Researcher: The target is a thioredoxin family protein from Chloroflexota: MKIELLWFDGCPNHKAADKLLSQTLSELDISDPIQRIEVPDLATGEQTKFAGSPSIRIDDIDIDPTYEDTGDYTPRCRVYFTSDGFKGVPEKAWIVDSLGRASQEIAALNS

The starting nanobody, numbered sequentially along the chain, is: QVQLQESGGGLVQPGGSLRLSCAASGTIANIRFLGWYRQAPGKERELVASITNKGKSLYAESVEGRFTISRDNVKNTLYLQMNSLKPEDTAMYYCRDHTRGSWGQGTQVTVSS

This is the structural model for those sequences.
Amino acid sequence: MKIELLWFDGCPNHKAADKLLSQTLSELDISDPIQRIEVPDLATGEQTKFAGSPSIRIDDIDIDPTYEDTGDYTPRCRVYFTSDGFKGVPEKAWIVDSLGRASQEIAALNS
Amino acid sequence: QVQLQESGGGLVQPGGSLRLSCAASGTIANIRFLGWYRQAPGKERELVASITNKGKSLYAESVEGRFTISRDNVKNTLYLQMNSLKPEDTAMYYCRDHTRGSWGQGTQVTVSS
Repeated sequence: MKIELLWFDGCPNHKAADKLLSQTLSELDISDPIQRIEVPDLATGEQTKFAGSPSIRIDDIDIDPTYEDTGDYTPRCRVYFTSDGFKGVPEKAWIVDSLGRASQEIAALNS
Repeated sequence: QVQLQESGGGLVQPGGSLRLSCAASGTIANIRFLGWYRQAPGKERELVASITNKGKSLYAESVEGRFTISRDNVKNTLYLQMNSLKPEDTAMYYCRDHTRGSWGQGTQVTVSS
């Protein structure tokens, strides 16, 4: 599976998101590497359809279930509406669900 | 489609224990991610624990050390052992196949003196 962390240096929350993502993968014994993608300018934001820092994608799908492409790709901070209120990092549950979704192809091949 | 049915909920005193079961209608051995969620009244559904088909598990911080998730791939059953229960554990508990996105019907756990 493809695991991406998109980040902007002006928003320090990517460090907490990296830790959360890395810990979740380790706990579940997932060895797929994290591709860490810096988005320092609008051109890179446009190429990646950057939704703000930090963003996590699994198989090209944003892990936030409420994600919408707004068309604003500027390097900026992202705010998440989590079950525990507004946060600057995504929820662990969204990572687990997205990993499960990404595993659906393997289950279909084995059936 | 694999269907999921929870059981084992009930009323229990603080400090008590319950064991939830989630029976699957088919094989779970190749379902890579299974889990338990809970939803308290007026709150969003939250992840409690998850387990892989190789037995690796993770837990929400609020239940770590008190709850244990397990799976029996022979009996096609997912379990949640809940110890040292607190009133804040009161919720409807759901099992979920994270791989296919399906849910059980839920079983109520009420922790009250």

Modeller: All structures and outcomes here are predicted, and none is measured.

Researcher: The first trial changes the nanobody's arginine 32 to isoleucine, in CDR1. What happens?

Modeller: It is predicted to impair binding. Isoleucine rests against target Ser103 as arginine does, but neighbouring Phe33 loses target Ile30. The site may prefer a long, polar side chain. The starting design remains the reference.

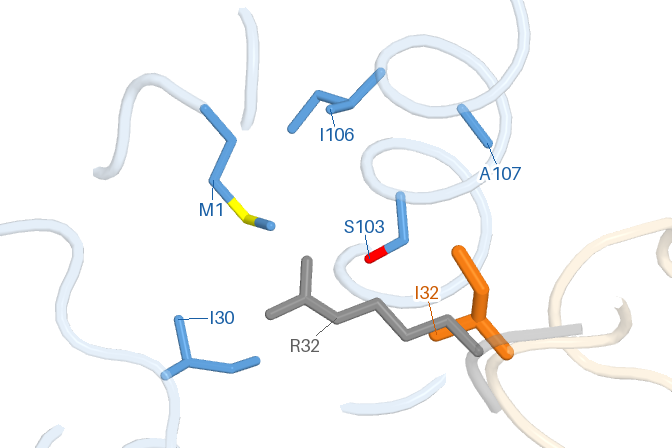
Arginine 32 to isoleucine near target Ile30 and Ser103, with old side chains gray, new ones orange and target residues blue. Each close-up shows one of several predicted models, with close polar atoms joined by dashes; a bond that most other predictions lack is treated as absent in the text.

Researcher: And leucine 58 to isoleucine with tyrosine 59 to phenylalanine, in CDR2?

Modeller: This pair is predicted to improve binding and becomes the reference. Ile58 keeps target Glu27 and Leu28 and trades Val96 for Thr24 and Lys92, while either ring at 59 only grazes Lys92. Isoleucine's branching may fit better between the helices, though neither substitution is tested alone.

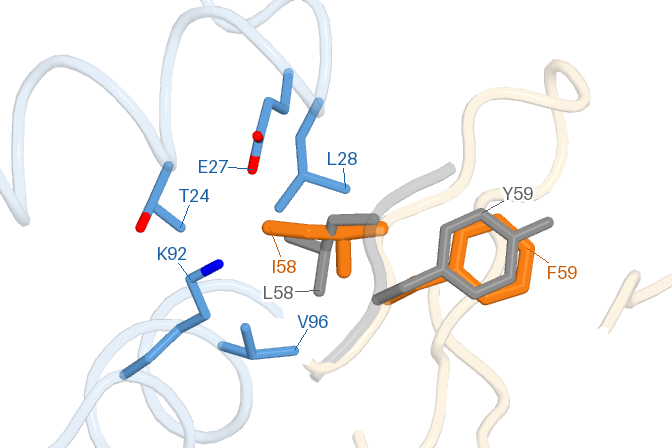
Leucine 58 to isoleucine and tyrosine 59 to phenylalanine, with target Thr24, Glu27, Leu28 and Lys92.

Researcher: What about asparagine 30 to leucine, arginine 32 to aspartate and phenylalanine 33 to asparagine?

Modeller: Together they are predicted to impair binding severely, leaving no reliable docking. Asn30 hardly meets the target, but Arg32 touches target Ser103, and Phe33 covers Leu28, Leu99, Gly100 and Ser103. Losing that ring from a largely nonpolar patch is a plausible cause.

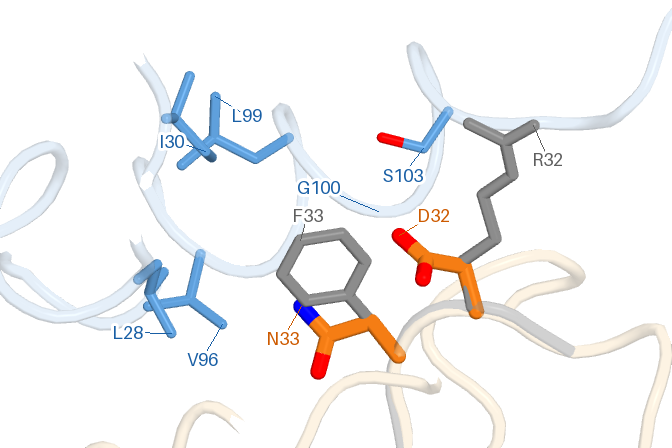
Phenylalanine 33 to asparagine and arginine 32 to aspartate, laid onto the earlier pose by target Leu28, Leu99 and Ser103.

Researcher: Phenylalanine 33 to leucine, isoleucine 58 to phenylalanine and, in CDR3, threonine 99 to proline?

Modeller: The set is predicted to impair binding greatly, and its placement is uncertain. Both side chains flanking target Leu28 change size, while proline constrains a position that only brushes target Gly100 and Arg101. Any of these could be responsible.

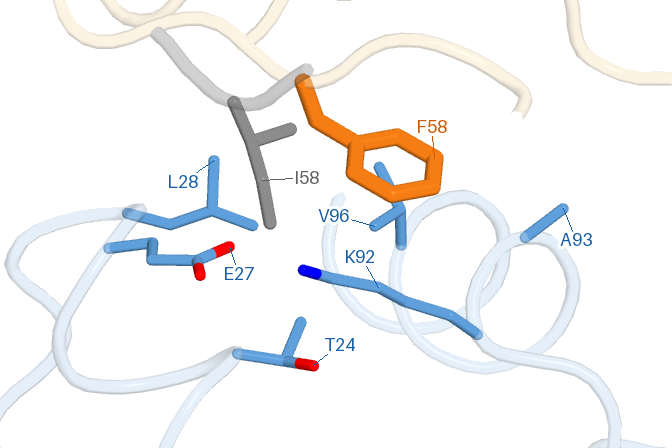
Isoleucine 58 to phenylalanine, with target Glu27, Leu28 and Lys92.

Researcher: Phenylalanine 33 to tyrosine, lysine 56 to arginine and threonine 99 to aspartate?

Modeller: These are predicted to impair binding sharply, with no dependable complex. Tyrosine could bury a hydroxyl in the nonpolar patch, and arginine broadens the CDR2 side chain lying on target Leu28 and Asp29. Their effects cannot be separated from aspartate's.

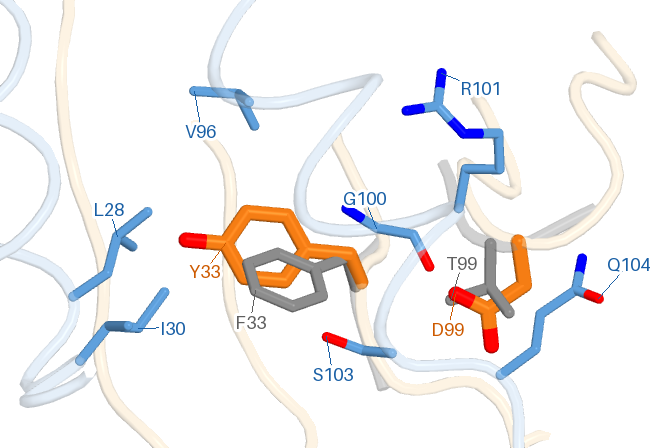
Phenylalanine 33 to tyrosine and threonine 99 to aspartate, overlaid on the earlier pose near target Leu28, Gly100 and Arg101.

Researcher: How does threonine 99 to glutamine fare alone?

Modeller: It is predicted to impair binding. Threonine skims target Gly100 and Arg101, whereas glutamine reaches Gln104. The added contact does not explain the decline.

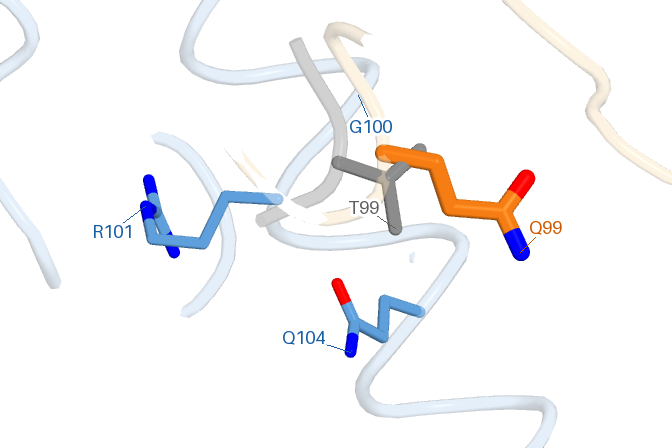
Threonine 99 to glutamine, with target Gly100, Arg101 and Gln104.

Researcher: And threonine 52 to serine, in CDR2?

Modeller: Predicted binding is essentially unchanged, so the reference stays. Serine gives up threonine's contact with target Leu28. Meanwhile Arg32 gains a hydrogen bond to target Ser103, Phe33 leaves that serine, and Thr99 settles on target Gly100. Threonine's methyl seems dispensable.

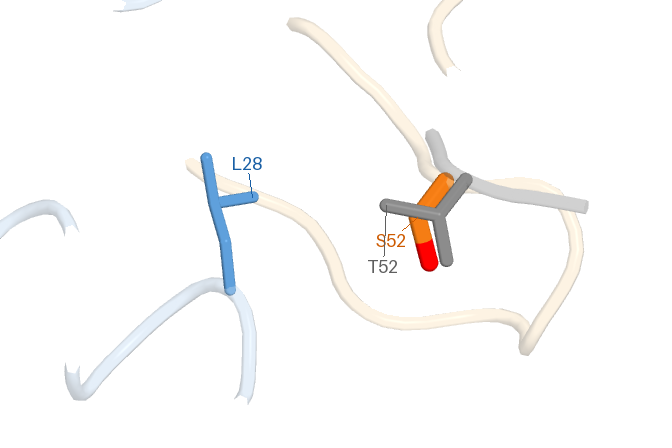
Threonine 52 to serine beside target Leu28.

Researcher: Histidine 98 to leucine, in CDR3?

Modeller: This substitution is predicted to improve binding and is carried forward. Leucine keeps the contact with target Val96 but forfeits histidine's hydrogen bond to Asp97, and Phe33 loses target Leu28. A hydrophobic partner for valine may outweigh those losses.

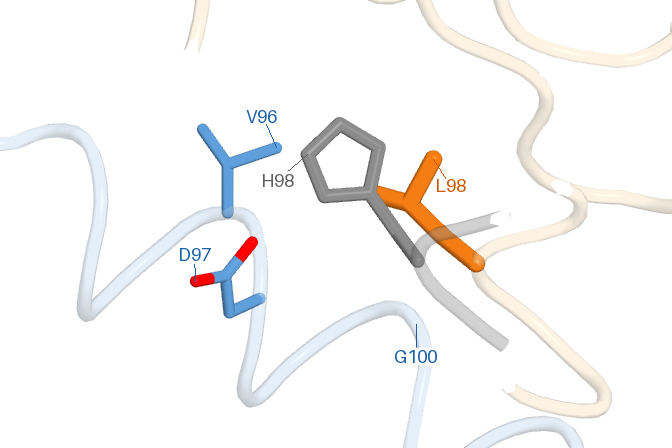
Histidine 98 to leucine, with target Val96, Asp97 and Gly100.

Researcher: Isoleucine 58 to arginine with leucine 98 to tyrosine?

Modeller: The pair is predicted to impair binding heavily, and no trustworthy arrangement emerges. Both original residues touch target Val96. Larger replacements may crowd it, and arginine brings positive charge near target Lys92.

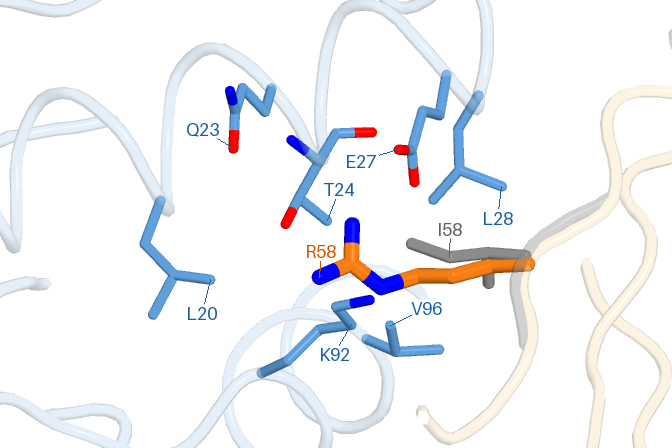
Isoleucine 58 to arginine, laid onto the earlier pose near target Glu27, Lys92 and Val96.

Researcher: Threonine 52 to aspartate with lysine 56 to leucine?

Modeller: They are predicted to impair binding markedly, leaving the docking unresolved. Both original residues lie against target Leu28, and Lys56 also meets Asp29. Adding an acid while removing a base probably suits this stretch poorly, with target Glu27 and Asp29 both negative.

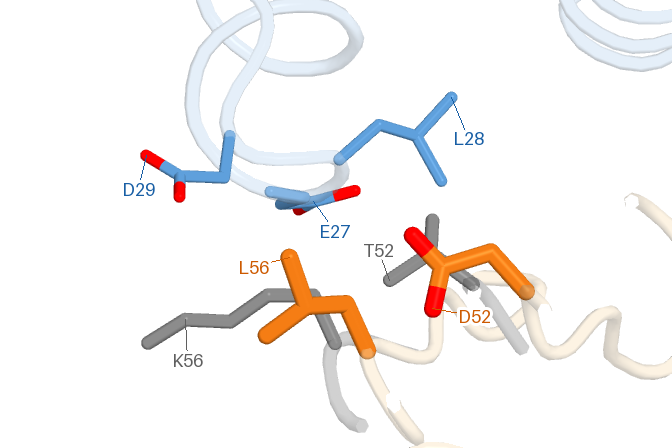
Lysine 56 to leucine and threonine 52 to aspartate, with target Glu27, Leu28 and Asp29.

Researcher: Asparagine 30 to arginine in CDR1, with asparagine 53 to aspartate in CDR2?

Modeller: The combination is predicted to improve binding, giving a new reference. Neither asparagine has a lasting target contact. Now Arg30 lies against target Ile106 and Ala108, with a backbone-to-backbone hydrogen bond to Ile106, which Asp53 also touches. Nanobody Arg100 gains a salt bridge to target Glu105 and Tyr37 packs against Asp97, although Thr99 loses Gln104. Reaching toward the target's C-terminus may account for the gain.

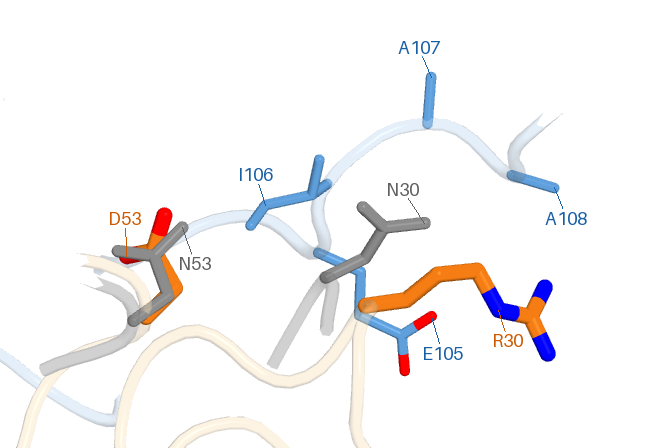
Asparagine 30 to arginine and asparagine 53 to aspartate, with target Glu105, Ile106 and Ala108.

Researcher: Threonine 52 to serine, leucine 98 to histidine and threonine 99 to aspartate?

Modeller: These three are predicted to improve binding and form the new reference. Ser52 releases target Leu28, His98 keeps Val96 and restores the hydrogen bond to Asp97, and Asp99 sits on Gly100 in place of threonine's bond to Ser103. Arg32 now bonds to that serine, while Phe33 moves from it to target Leu28 and Val96. Arg30 loses its backbone bond and target Ala108. No substitution earns sole credit, and the preference at 98 may depend on its neighbours.

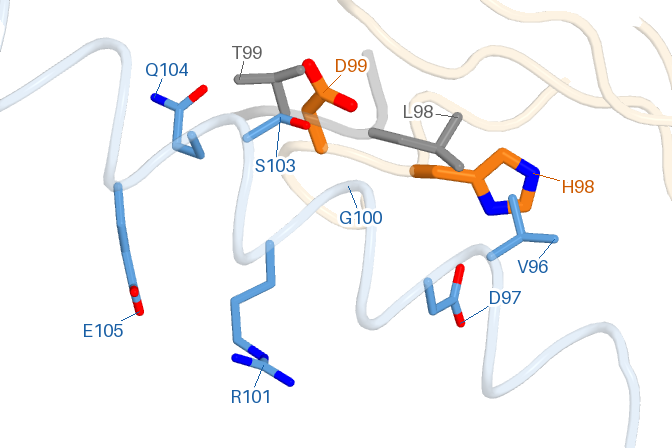
Leucine 98 to histidine and threonine 99 to aspartate, with target Val96, Asp97, Gly100 and Ser103.

Researcher: Serine 50 to aspartate, in CDR2?

Modeller: On its own, it is predicted to impair binding drastically, with no credible docking. Serine just grazes target Val96, so aspartate probably forces a charge into a confined, nonpolar spot.

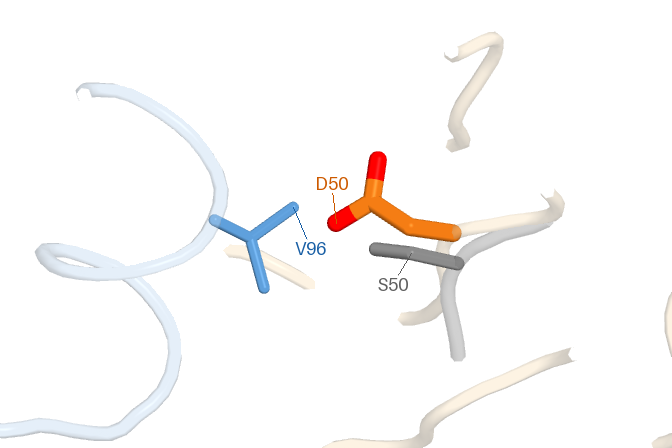
Serine 50 to aspartate beside target Val96.

Researcher: What if arginine 30 to asparagine is paired with aspartate 99 to threonine?

Modeller: Restoring these starting residues is predicted to impair binding. Arg30 has no stable contact by now, and asparagine merely brushes target Leu109. Thr99 keeps target Gly100 and adds Gln104, but Phe33 loses target Val96. That loss may matter, as may removing two charges.

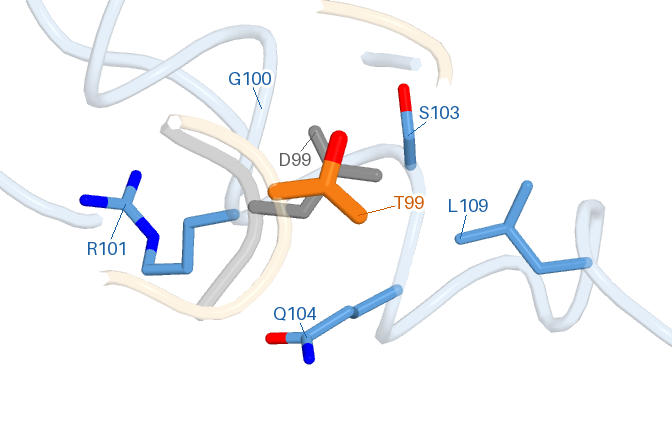
Aspartate 99 to threonine, with target Gly100, Arg101 and Gln104.

Researcher: Arginine 32 to glutamine, phenylalanine 33 to tyrosine and serine 57 to asparagine?

Modeller: The trio is predicted to impair binding severely, and the nanobody cannot be placed with confidence. CDR2's Ser57 only skirts target Glu27 and Leu28. The likelier causes are disturbing Arg32's hydrogen bond to target Ser103 and adding a hydroxyl to the ring that covers target Leu28, Val96, Leu99 and Gly100.

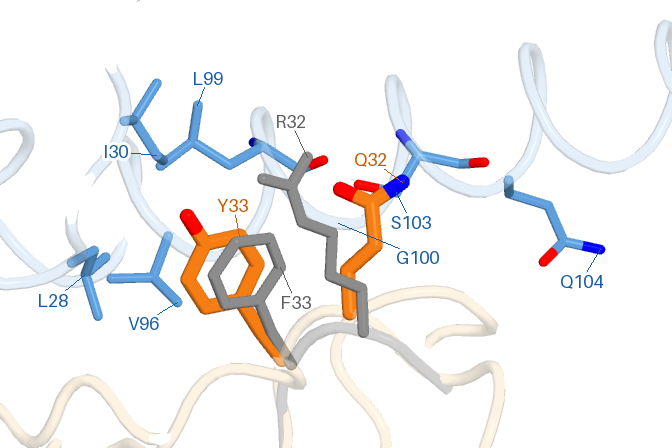
Arginine 32 to glutamine and phenylalanine 33 to tyrosine, overlaid on the earlier pose by target Leu28, Leu99 and Ser103.

Researcher: Isoleucine 58 to leucine with arginine 100 to isoleucine, in CDR3?

Modeller: This trial is predicted to impair binding greatly. Position 58 still touches target Glu27, Leu28 and Lys92, and position 100 still meets Gln104. Phe59 does lose its backbone hydrogen bond to target Lys92, but the contacts hardly explain so large a drop.

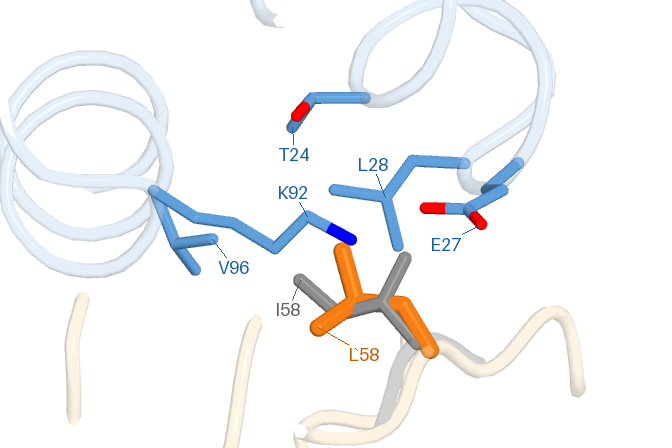
Isoleucine 58 to leucine, with target Glu27, Leu28 and Lys92.

Researcher: Arginine 32 to glycine?

Modeller: It is predicted to impair binding sharply. Both the hydrogen bond and the packing with target Ser103 disappear. Phe33 also loses target Leu28 and Val96, and framework Tyr37 loses target Ala93, suggesting that arginine helps seat the wider interface.

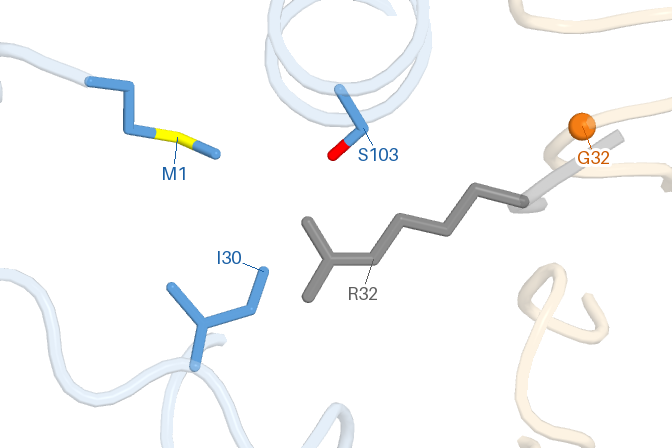
Arginine 32 to glycine, with target Met1, Ile30 and Ser103.

Researcher: Phenylalanine 59 to tryptophan with aspartate 99 to asparagine?

Modeller: Together they are predicted to impair binding heavily. Trp59 only grazes target Lys92, without the backbone hydrogen bond. Asn99 keeps target Gly100, bonds to its backbone and reaches Gln104, yet Phe33 loses target Val96 and Tyr37 loses Ala93. The bulkier ring or the lost charge may shift the nanobody.

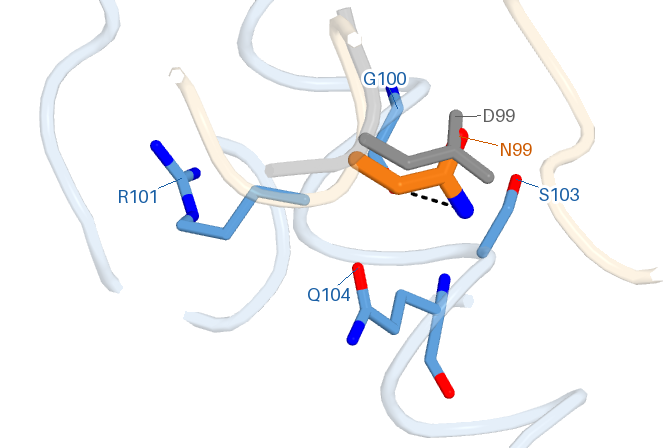
Aspartate 99 to asparagine, with target Gly100, Arg101 and Gln104.

Researcher: Which design is best overall?

Modeller: The reference carrying Arg30, Ser52, Asp53, Ile58, Phe59 and Asp99. It is predicted to bind far better than the start, with a confidently modelled interface: QVQLQESGGGLVQPGGSLRLSCAASGTIARIRFLGWYRQAPGKERELVASISDKGKSIFAESVEGRFTISRDNVKNTLYLQMNSLKPEDTAMYYCRDHDRGSWGQGTQVTVSS

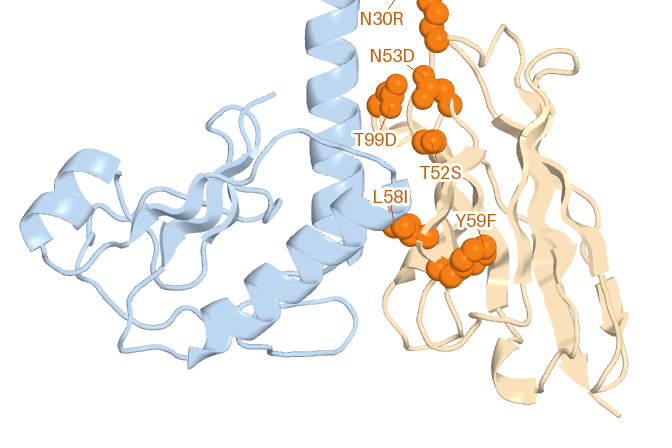
The final complex, with the target pale blue, the nanobody pale orange and side chains differing from the start as orange spheres.

Researcher: What does this target want from a binder?

Modeller: The predictions favor hydrophobic cover for its helical patch: Phe33 on target Leu28, Val96, Leu99 and Gly100, and Ile58 on target Glu27, Leu28 and Lys92. Polar partners surround this core. Arg32 bonds to target Ser103, Arg96 forms a salt bridge with Asp97, Phe59's backbone bonds to Lys92, and Lys56 lies by Asp29. Position 98 accepts leucine or histidine against target Val96, depending on context. Asp99 and Arg100 meet target Gly100 and Gln104, while framework Tyr37, Glu44 and Leu47 add support around target Ser83, Lys92 and Ala93.

The predictions argue against removing Arg32, placing aspartate at 50 or putting glutamine at 99. They also disfavor replacing Phe33, enlarging 58 or 59, and making CDR2 more acidic at 52 and 56, though that evidence comes only from combined substitutions.